# Antibody Fv variants against a DUF2493 domain-containing protein

A tryptophan near the N-terminus is the most distinctive residue of this site on a DUF2493 domain-containing protein from Clostridiales Family XVII. Incertae Sedis. Around it lie a proline-bearing loop, a hydrophobic patch and several charged side chains.

Target sequence: MWRIIICGSRHWTDPAPIARVIQALPPDTVVITGGAPGADALAHRLALQRGLRTGVFPAAWATEGRRAGPLRNQRMLEAGADAVYAFRCPGASPGTDHMVRIARAAHVPVRVITPDLPEPQGDTPLTAR

Starting Fv: VH: EVQLVESGAEVKKPGSSVKVSCKASGGDFSDQDISWVRQAPGQGLEWMGRILVIFDTARYAQKFQGRVTITADESTSTAYMELSSLRSEDTAVYYCARLDSQRDILGFDYWGQGTTVTVSS VL: QSALTQPASVSGSLGQSVTISCTGTSSEIGNLGKVSWYQQHPGKAPNLMIYDTIRASGVSNRFSGSKSGNTASLTISGLQAEDEADYYCSSGTKNLNYVFGGGTKLTVL

Predicted starting complex, target first:
């Protein structure tokens, strides 16, 4: 099984970019997520809808406290990963950024995907001066 | 429609290396999972390894681990297989093949035409 | 030894049916999972015929796949001269590997 980590911002809401990635995966892929809201939850649901195997690594907040997220990310990577997709919103996303850093340090390939922000719709022109 | 076109036949000496190319056309090359399969004269099919193109991440059959390198170049839509430390038993036809990602079942739906590699002194 | 075992050859007369077996014998295969079938004519690349029990696009309904226990089977009914070829089963393994059976030569009499 290809082991593909899909992680991202807790505030990621658009399923379409995640669905595109999941539909392109080989059928012998297991999608690994951290069980967080947002990108993790969407990826898990969409992988199941496609009929892929999944693995969920929830953070142990009650026993590990503030380190639960980073320790969970390390466990996901140590269980084996062939690559990482990271769906990252603008702004602070420390869990996603931690996963990207440790994956790159371990020489695991990473693709970071940001939301498509629609262009402003309106009659107010941008000032160019 | 996907097509896979391989490089031409090669004659090599023992101890050398060979690098076979597989140019894909049609479809999105970055999304592809490409395998290399060889067939010695009069023998069966032998899977060598695969690459998930978008990540340039390869996996190899244990028999070839350490001698085979599989890579991809997205800019030219070309996968490569390099086999080093060649021996006479490496004489074979080398195929590239695409894994069908649109099905839940593993199958190679498109194959290159095959590249004959002859290893002789 | 391949983890997938096929008979070396089978034969049948025009218009008859033949069945080619593929038996999983390795712990890497475990209980026989999903098995694909390929036809190969001399000098040609293999051609995917069957995904597990589903025919690939454009494949005649004379070809069917089935499985029972640790054995997958390819059945060719209404045997024709062009069916004379080598046939391979294949399966994925736990470690991202693929394995092919040793192949079966079909002779049409």
């Amino acid at each position: 099984m290809w082991r593909i980590i899909i992680c991202g911002s807790r505030h990621w809401t658009d399923p379409a970019p995640i669905a595109r990635v999941i539909q392109a995966l080989p059928p012998d892929t297991v999608v690994i997520t951290g069980g967080a809201p947002g990108a993790d939850a969407l990826a898990h649901r969409l992988a199941l809808q496609r009929g892929l195997r999944t693995g969920v690594f929830p953070a142990a907040w009650a026993t590990e406290g503030r380190r639960a997220g980073p320790l969970r990310n390390q466990r996901m990577l140590e269980a084996g990963a062939d690559a990482v997709y990271a769906f990252r919103c603008p702004g602070a996303s420390p869990g996603t950024d931690h996963m990207v850093r440790i994956a790159r340090a371990a020489h695991v390939p990473v693709r970071v995907i940001t939301p498509d922000l629609p262009e402003p719709q309106g009659d107010t022109p941008l000032t160019a001066r | 429609e996907v097509q896979l076109v391989e490089s031409g036949a090669e004659v090599k000496k023992p101890g050398s290396s060979v690098k076979v190319s597989c140019k894909a056309s049609g479809g999105d090359f970055s999304d592809q999972d490409i395998s290399w399969v060889r067939q010695a004269p009069g023998q069966g099919l032998e899977w060598m390894g695969r690459i998930l193109v978008i990540f340039d991440t390869a996996r190899y059959a244990q028999k070839f681990q350490g001698r085979v390198t599989i890579t991809a170049d997205e800019s030219t839509s070309t996968a490569y297989m390099e086999l080093s430390s060649l021996r006479s038993e490496d004489t074979a036809v080398y195929y590239c093949a695409r894994l069908d990602s649109q099905r839940d079942i593993l199958g190679f739906d498109y194959w290159g035409q095959g590249t004959t590699v002859t290893v002789s002194s | 030894q391949s983890a997938l075992t096929q008979p070396a050859s089978v034969s049948g007369s025009l218009g008859q049916s033949v069945t080619i077996s593929c038996t999983g014998t390795s712990s890497e295969i475990g209980n026989l999972g999903k098995v694909s079938w390929y036809q190969q004519h001399p000098g040609k690349a293999p051609n995917l015929m069957i995904y597990d029990t589903i025919r690939a696009s454009g494949v005649s309904n004379r070809f069917s796949g089935s499985k029972s226990g640790n054995t997958a089977s390819l059945t060719i009914s209404g045997l024709q001269a062009e069916d004379e070829a080598d046939y391979y089963c294949s399966s994925g393994t736990k470690n991202l590997n693929y394995v092919f059976g040793g192949g079966t030569k079909l002779t049409v009499l």

All structures and binding effects described here are computed, not measured. Binder residues are marked HC (heavy chain) or LC (light chain) and numbered sequentially along each chain. Each step makes one or two swaps in the incumbent, the best design so far.

## Step 1. HC p.Ile54Glu and HC p.Phe55Met

In CDR-H2, HC Ile54 lies against target Arg111 and forms a backbone hydrogen bond to it, while HC Phe55 covers target Ala83, Tyr85, Pro109 and Arg111. The pair of swaps is predicted to impair binding severely and is discarded. The variant cannot be placed reliably. Poorer hydrophobic packing is a plausible cause, though neither swap is isolated.

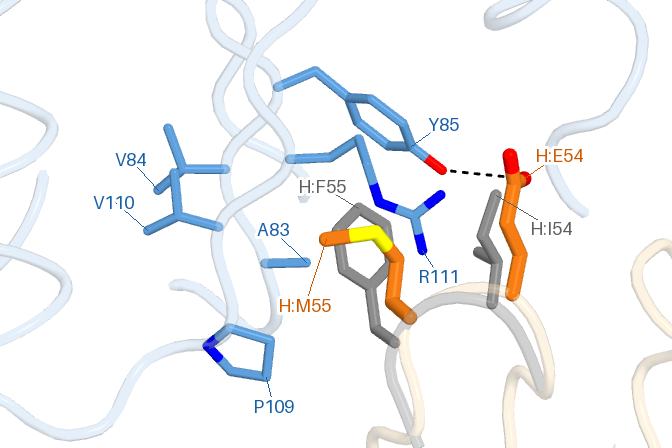
HC p.Ile54Glu and p.Phe55Met near target Tyr85, Pro109 and Arg111, with old side chains gray, new ones orange and target residues blue. These views use one predicted model apiece and draw its polar contacts as dashes; the text counts only contacts that most of the models share.

## Step 2. LC p.Lys34Tyr

LC Lys34, in CDR-L1, has no persistent target contact. The tyrosine variant is predicted to bind better and becomes the incumbent. The ring only grazes target Asp28, but hydrogen bonds appear from LC Tyr98 to that aspartate and from HC Ser101 to the backbone of target Ala24. The benefit may therefore be indirect, arising as neighboring loops settle.

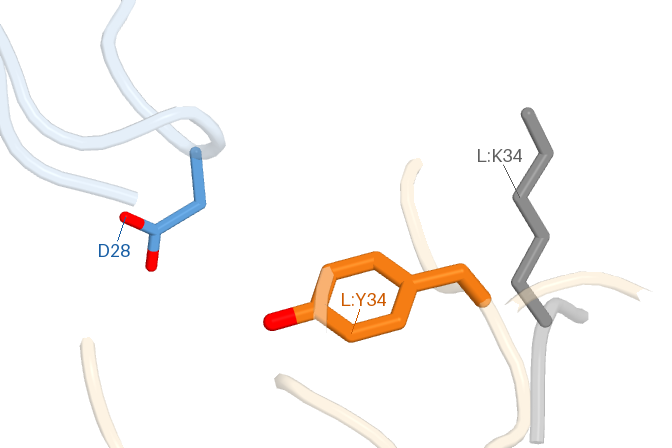
LC p.Lys34Tyr beside target Asp28.

## Step 3. HC p.Gln102His and LC p.Leu96Asn

HC Gln102 in CDR-H3 brushes target Gln23 and Ala24, and LC Leu96 in CDR-L3 rests on target Met1 and Trp2. The variant is superior by the score, and both swaps are kept. HC His102 makes no lasting contact, whereas LC Asn96 preserves the packing and hydrogen-bonds to the backbone of both target residues. An amide suits exposed backbone, but the gain cannot be assigned to it alone.

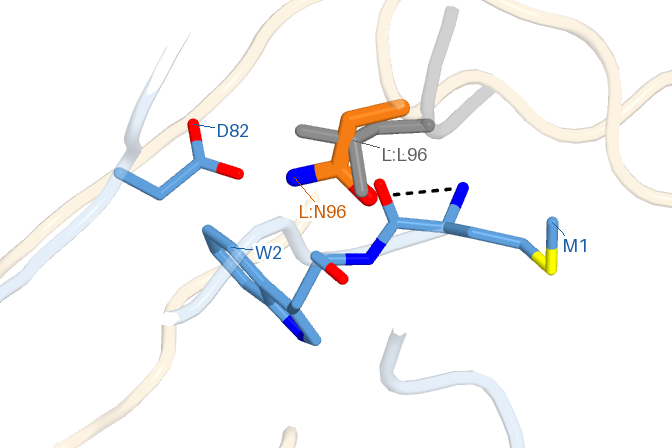
LC p.Leu96Asn with target Met1, Trp2 and Asp82.

## Step 4. HC p.Arg59Asn and LC p.Asn96Ile

HC Arg59 in CDR-H2 flanks target Trp2 and forms a salt bridge with target Asp82, while LC Asn96 bonds to the target's N-terminal backbone. Predicted binding is far worse, so the incumbent stands. No dependable pose emerges. Asparagine lacks arginine's charge and reach, and isoleucine's side chain cannot hydrogen-bond, so either may contribute.

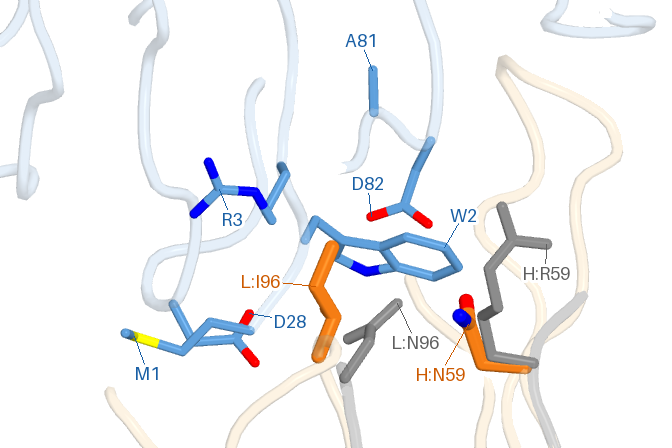
HC p.Arg59Asn and LC p.Asn96Ile, laid onto the earlier pose, with target Met1, Trp2 and Asp82.

## Step 5. LC p.Asn96Phe

LC Asn96, which engages target Met1 and Trp2, now changes alone. The swap is predicted to be roughly neutral and is not retained. Phenylalanine merely skims target Met1, while LC Asn31 and LC Tyr34 gain hydrogen bonds to target Arg53. These may offset the lost N-terminal contacts.

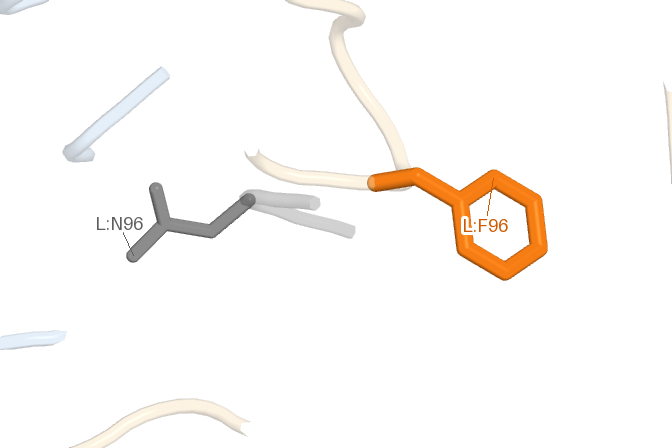
LC p.Asn96Phe, with the old binder laid onto the new pose.

## Step 6. HC p.Thr57Asn

HC Thr57 in CDR-H2 sits against target Trp2. Asparagine is predicted to be deleterious and is dropped. It keeps that contact and adds a hydrogen bond to the backbone of target Asp82, so the contacts do not explain the decline.

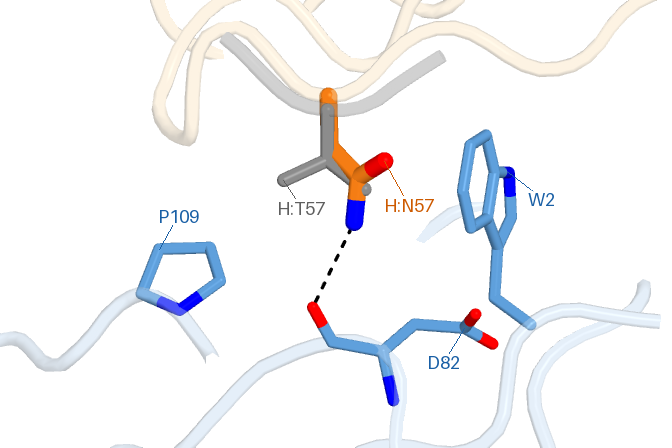
HC p.Thr57Asn among target Trp2, Asp82 and Pro109.

## Step 7. HC p.Asp104Gly and HC p.Ile105Val

In CDR-H3, HC Asp104 forms a salt bridge with target Arg50, and HC Ile105 just reaches target Pro27. The variant is inferior by the score and is set aside. Both new residues make only marginal contact, and HC Leu99 leaves target Pro27. The missing charge pair, or a loop loosened by glycine, may be responsible.

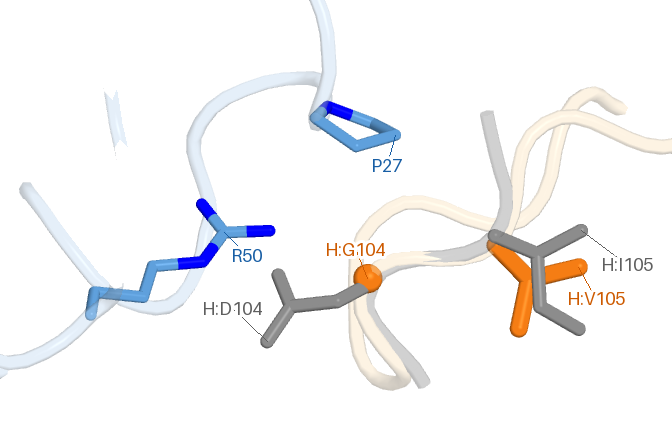
HC p.Asp104Gly and p.Ile105Val near target Pro27 and Arg50.

## Step 8. HC p.Asp104Val and LC p.Gly33Asp

HC Asp104 pairs with target Arg50, while LC Gly33 in CDR-L1 lightly contacts target Arg53. Together the swaps are predicted to impair binding, leaving the incumbent unchanged. LC Asp33 gains a salt bridge to target Arg53, but valine forfeits the one to target Arg50. HC Ser101 also loses its hydrogen bonds, and HC Leu99 its packing against target Pro27. The disturbance of CDR-H3 probably outweighs the new charge pair.

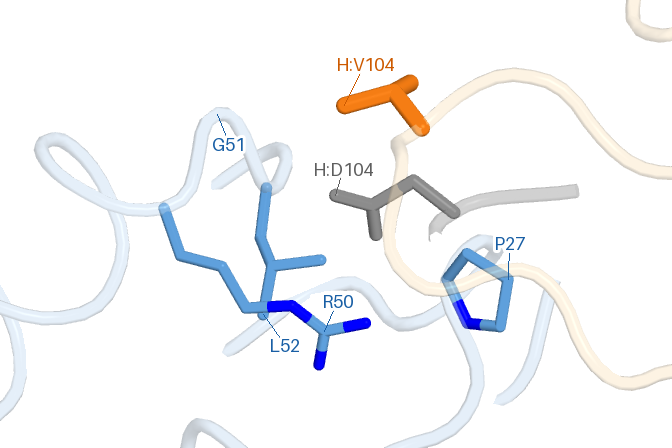
HC p.Asp104Val near target Pro27 and Arg50, with the old binder laid onto the new pose.

## Step 9. HC p.Ile54Phe and HC p.Thr57Glu

HC Ile54 leans on target Arg111, and HC Thr57 on target Trp2. This combination is predicted to be strongly deleterious and is rejected. Without a trustworthy pose, any reason is tentative: the ring may crowd the loop, or the glutamate may repel target Asp82.

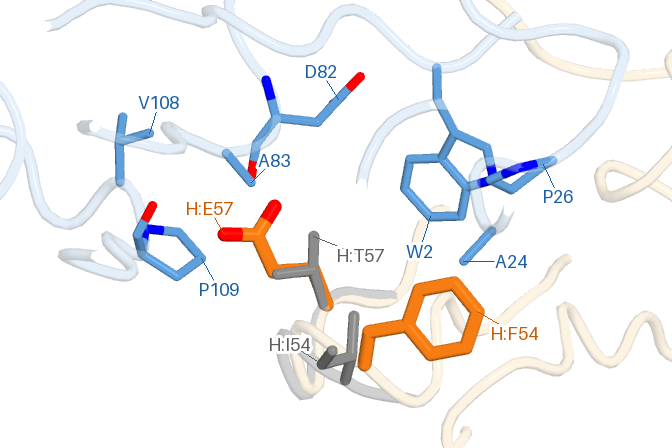
HC p.Ile54Phe and p.Thr57Glu, laid onto the earlier pose, with target Trp2, Asp82 and Pro109.

## Step 10. HC p.Phe55Trp

In the incumbent, HC Phe55 nestles among target Ala83, Val84, Tyr85, Pro109 and Arg111. With tryptophan, the Fv is predicted to bind far worse, so phenylalanine stays. The new contacts cannot be modelled with confidence. So large an effect from one swap suggests that the patch cannot accommodate the bulkier indole.

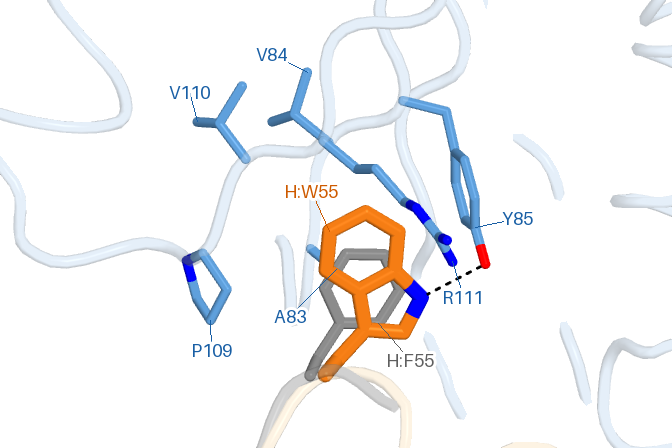
HC p.Phe55Trp with target Ala83, Val84, Tyr85, Pro109 and Arg111.

## Step 11. HC p.Asp33Glu and HC p.Ile105Val

HC Asp33 in CDR-H1 hydrogen-bonds to target Trp2, abuts target Pro26 and lies near the like charge of target Asp28. HC Ile105 grazes target Pro27. The variant is far inferior by the score, and neither swap is kept. Glutamate retains the hydrogen bond and the unfavorable charge neighbor but moves its packing to target Trp2, while valine's contact stays slight. Elsewhere contacts are traded: HC Phe55 loses target Val84, for example, and LC Asn96 gains a bond to target Asp82. The longer acid may shift the interface, although valine, also present in step 7, could share the blame.

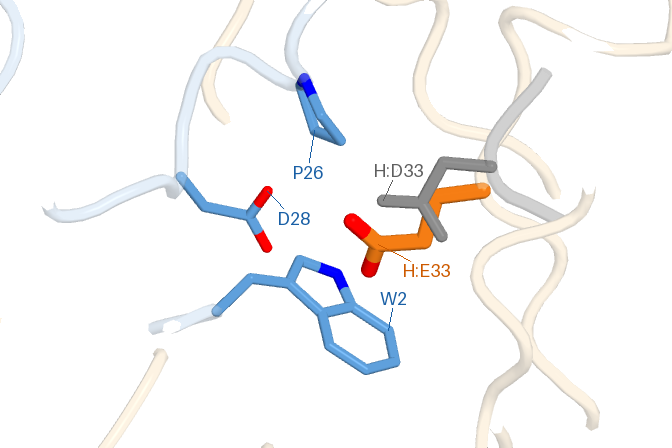
HC p.Asp33Glu with target Trp2, Pro26 and Asp28.

## Step 12. HC p.Arg50Lys and HC p.Phe55Tyr

HC Arg50 in CDR-H2 borders target Trp2 and forms a salt bridge with target Asp28, while HC Phe55 occupies the hydrophobic patch. The swaps are predicted to impair binding greatly, and the incumbent remains. No reliable complex is obtained. Lysine lacks the flat guanidinium that suits both an indole and a carboxylate, and tyrosine's hydroxyl may fit the patch poorly.

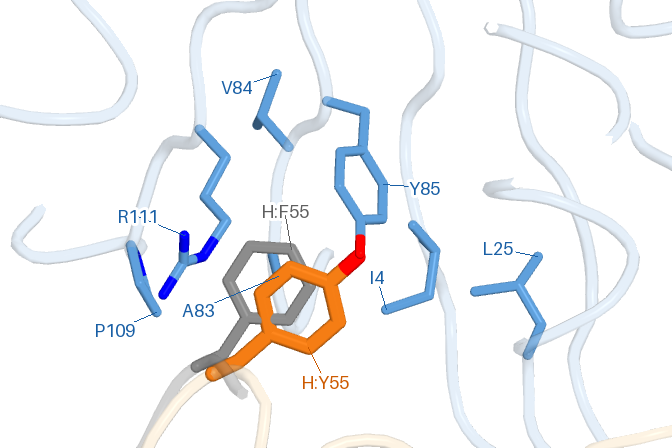
HC p.Phe55Tyr, laid onto the earlier pose, with target Ile4, Leu25, Ala83 and Tyr85.

## Step 13. LC p.Gly33Asp and LC p.Gly92Ser

LC Gly33 scarcely reaches target Arg53, and LC Gly92 in CDR-L3 has no stable contact. The pair is predicted to improve binding and enters the incumbent. LC Asp33 forms a salt bridge with target Arg53, which also gains packing and a hydrogen bond from LC Tyr34. LC Ser92 brushes target Met1, while LC Asn96 releases target Trp2 and now bonds backbone to backbone with target Met1. Engaging target Arg53 plausibly helps when HC Asp104 is retained, unlike in step 8, though serine may contribute.

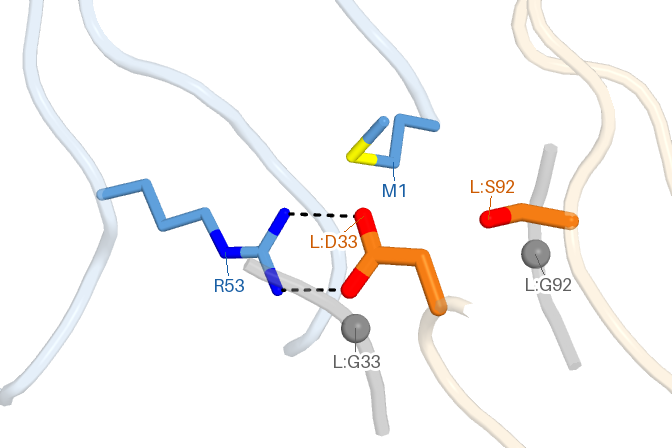
LC p.Gly33Asp and p.Gly92Ser with target Met1 and Arg53.

## Step 14. HC p.Ile54Arg and HC p.Thr57Ile

HC Ile54 holds target Arg111 through packing and a backbone hydrogen bond, and HC Thr57 adjoins target Trp2. The variant is predicted to bind much worse and is discarded. HC Arg54 hardly contacts target Arg111, HC Ile57 adds packing against target Asp82, and HC Phe55 loses target Val84. Repulsion between the arginines is a likely factor, but it is not isolated.

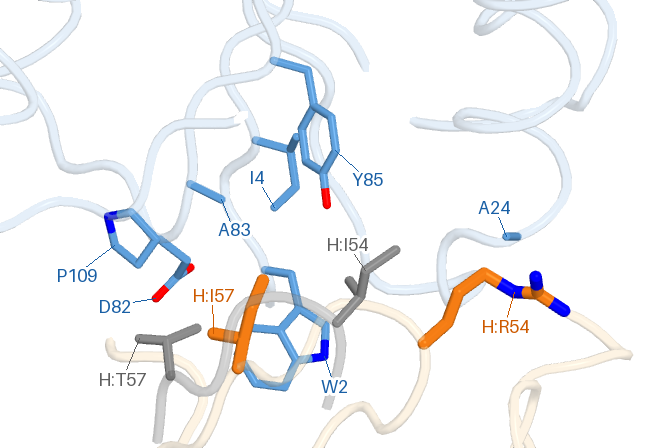
HC p.Ile54Arg and p.Thr57Ile with target Trp2, Ala24, Asp82 and Tyr85.

## Final design and target preferences

The best design is that of step 13, carrying HC p.Gln102His and LC p.Gly33Asp, p.Lys34Tyr, p.Gly92Ser and p.Leu96Asn. It is predicted to bind far better than the start, with a confidently modelled interface.

Final Fv: VH: EVQLVESGAEVKKPGSSVKVSCKASGGDFSDQDISWVRQAPGQGLEWMGRILVIFDTARYAQKFQGRVTITADESTSTAYMELSSLRSEDTAVYYCARLDSHRDILGFDYWGQGTTVTVSS VL: QSALTQPASVSGSLGQSVTISCTGTSSEIGNLDYVSWYQQHPGKAPNLMIYDTIRASGVSNRFSGSKSGNTASLTISGLQAEDEADYYCSSSTKNNNYVFGGGTKLTVL

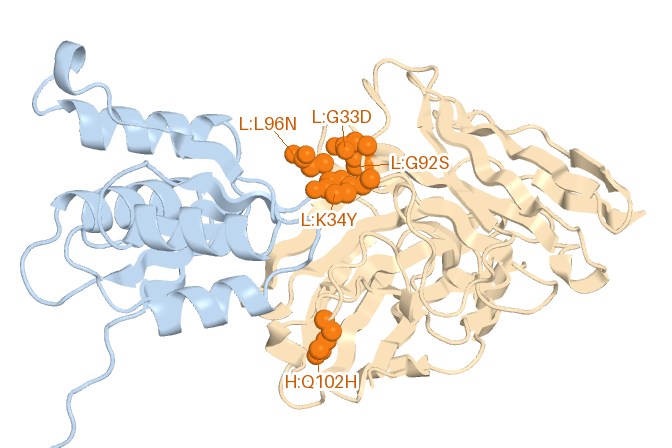
The final complex, with the target pale blue, the binder pale orange and side chains that differ from the start as orange spheres.

The predictions favor a closely fitted heavy-chain core. HC Arg50, Leu52, Thr57 and Arg59 surround target Trp2, with the arginines also pairing with target Asp28 and Asp82. The hydrophobic patch prefers phenylalanine at HC 55, beside an aliphatic isoleucine at HC 54.

At the rim, they favor acids at HC 104 and LC 33, opposite target Arg50 and Arg53, and tyrosine at LC 34. LC 96 appears more tolerant, with asparagine and phenylalanine faring similarly.

They disfavor tryptophan at HC 55 and asparagine at HC 57. Paired swaps also argue, less conclusively, against charge or extra bulk at HC 54, a longer acid at HC 33, and replacing HC Arg50, Arg59 or Asp104. Neither a conservative swap nor an added hydrogen bond guarantees that predicted binding is preserved.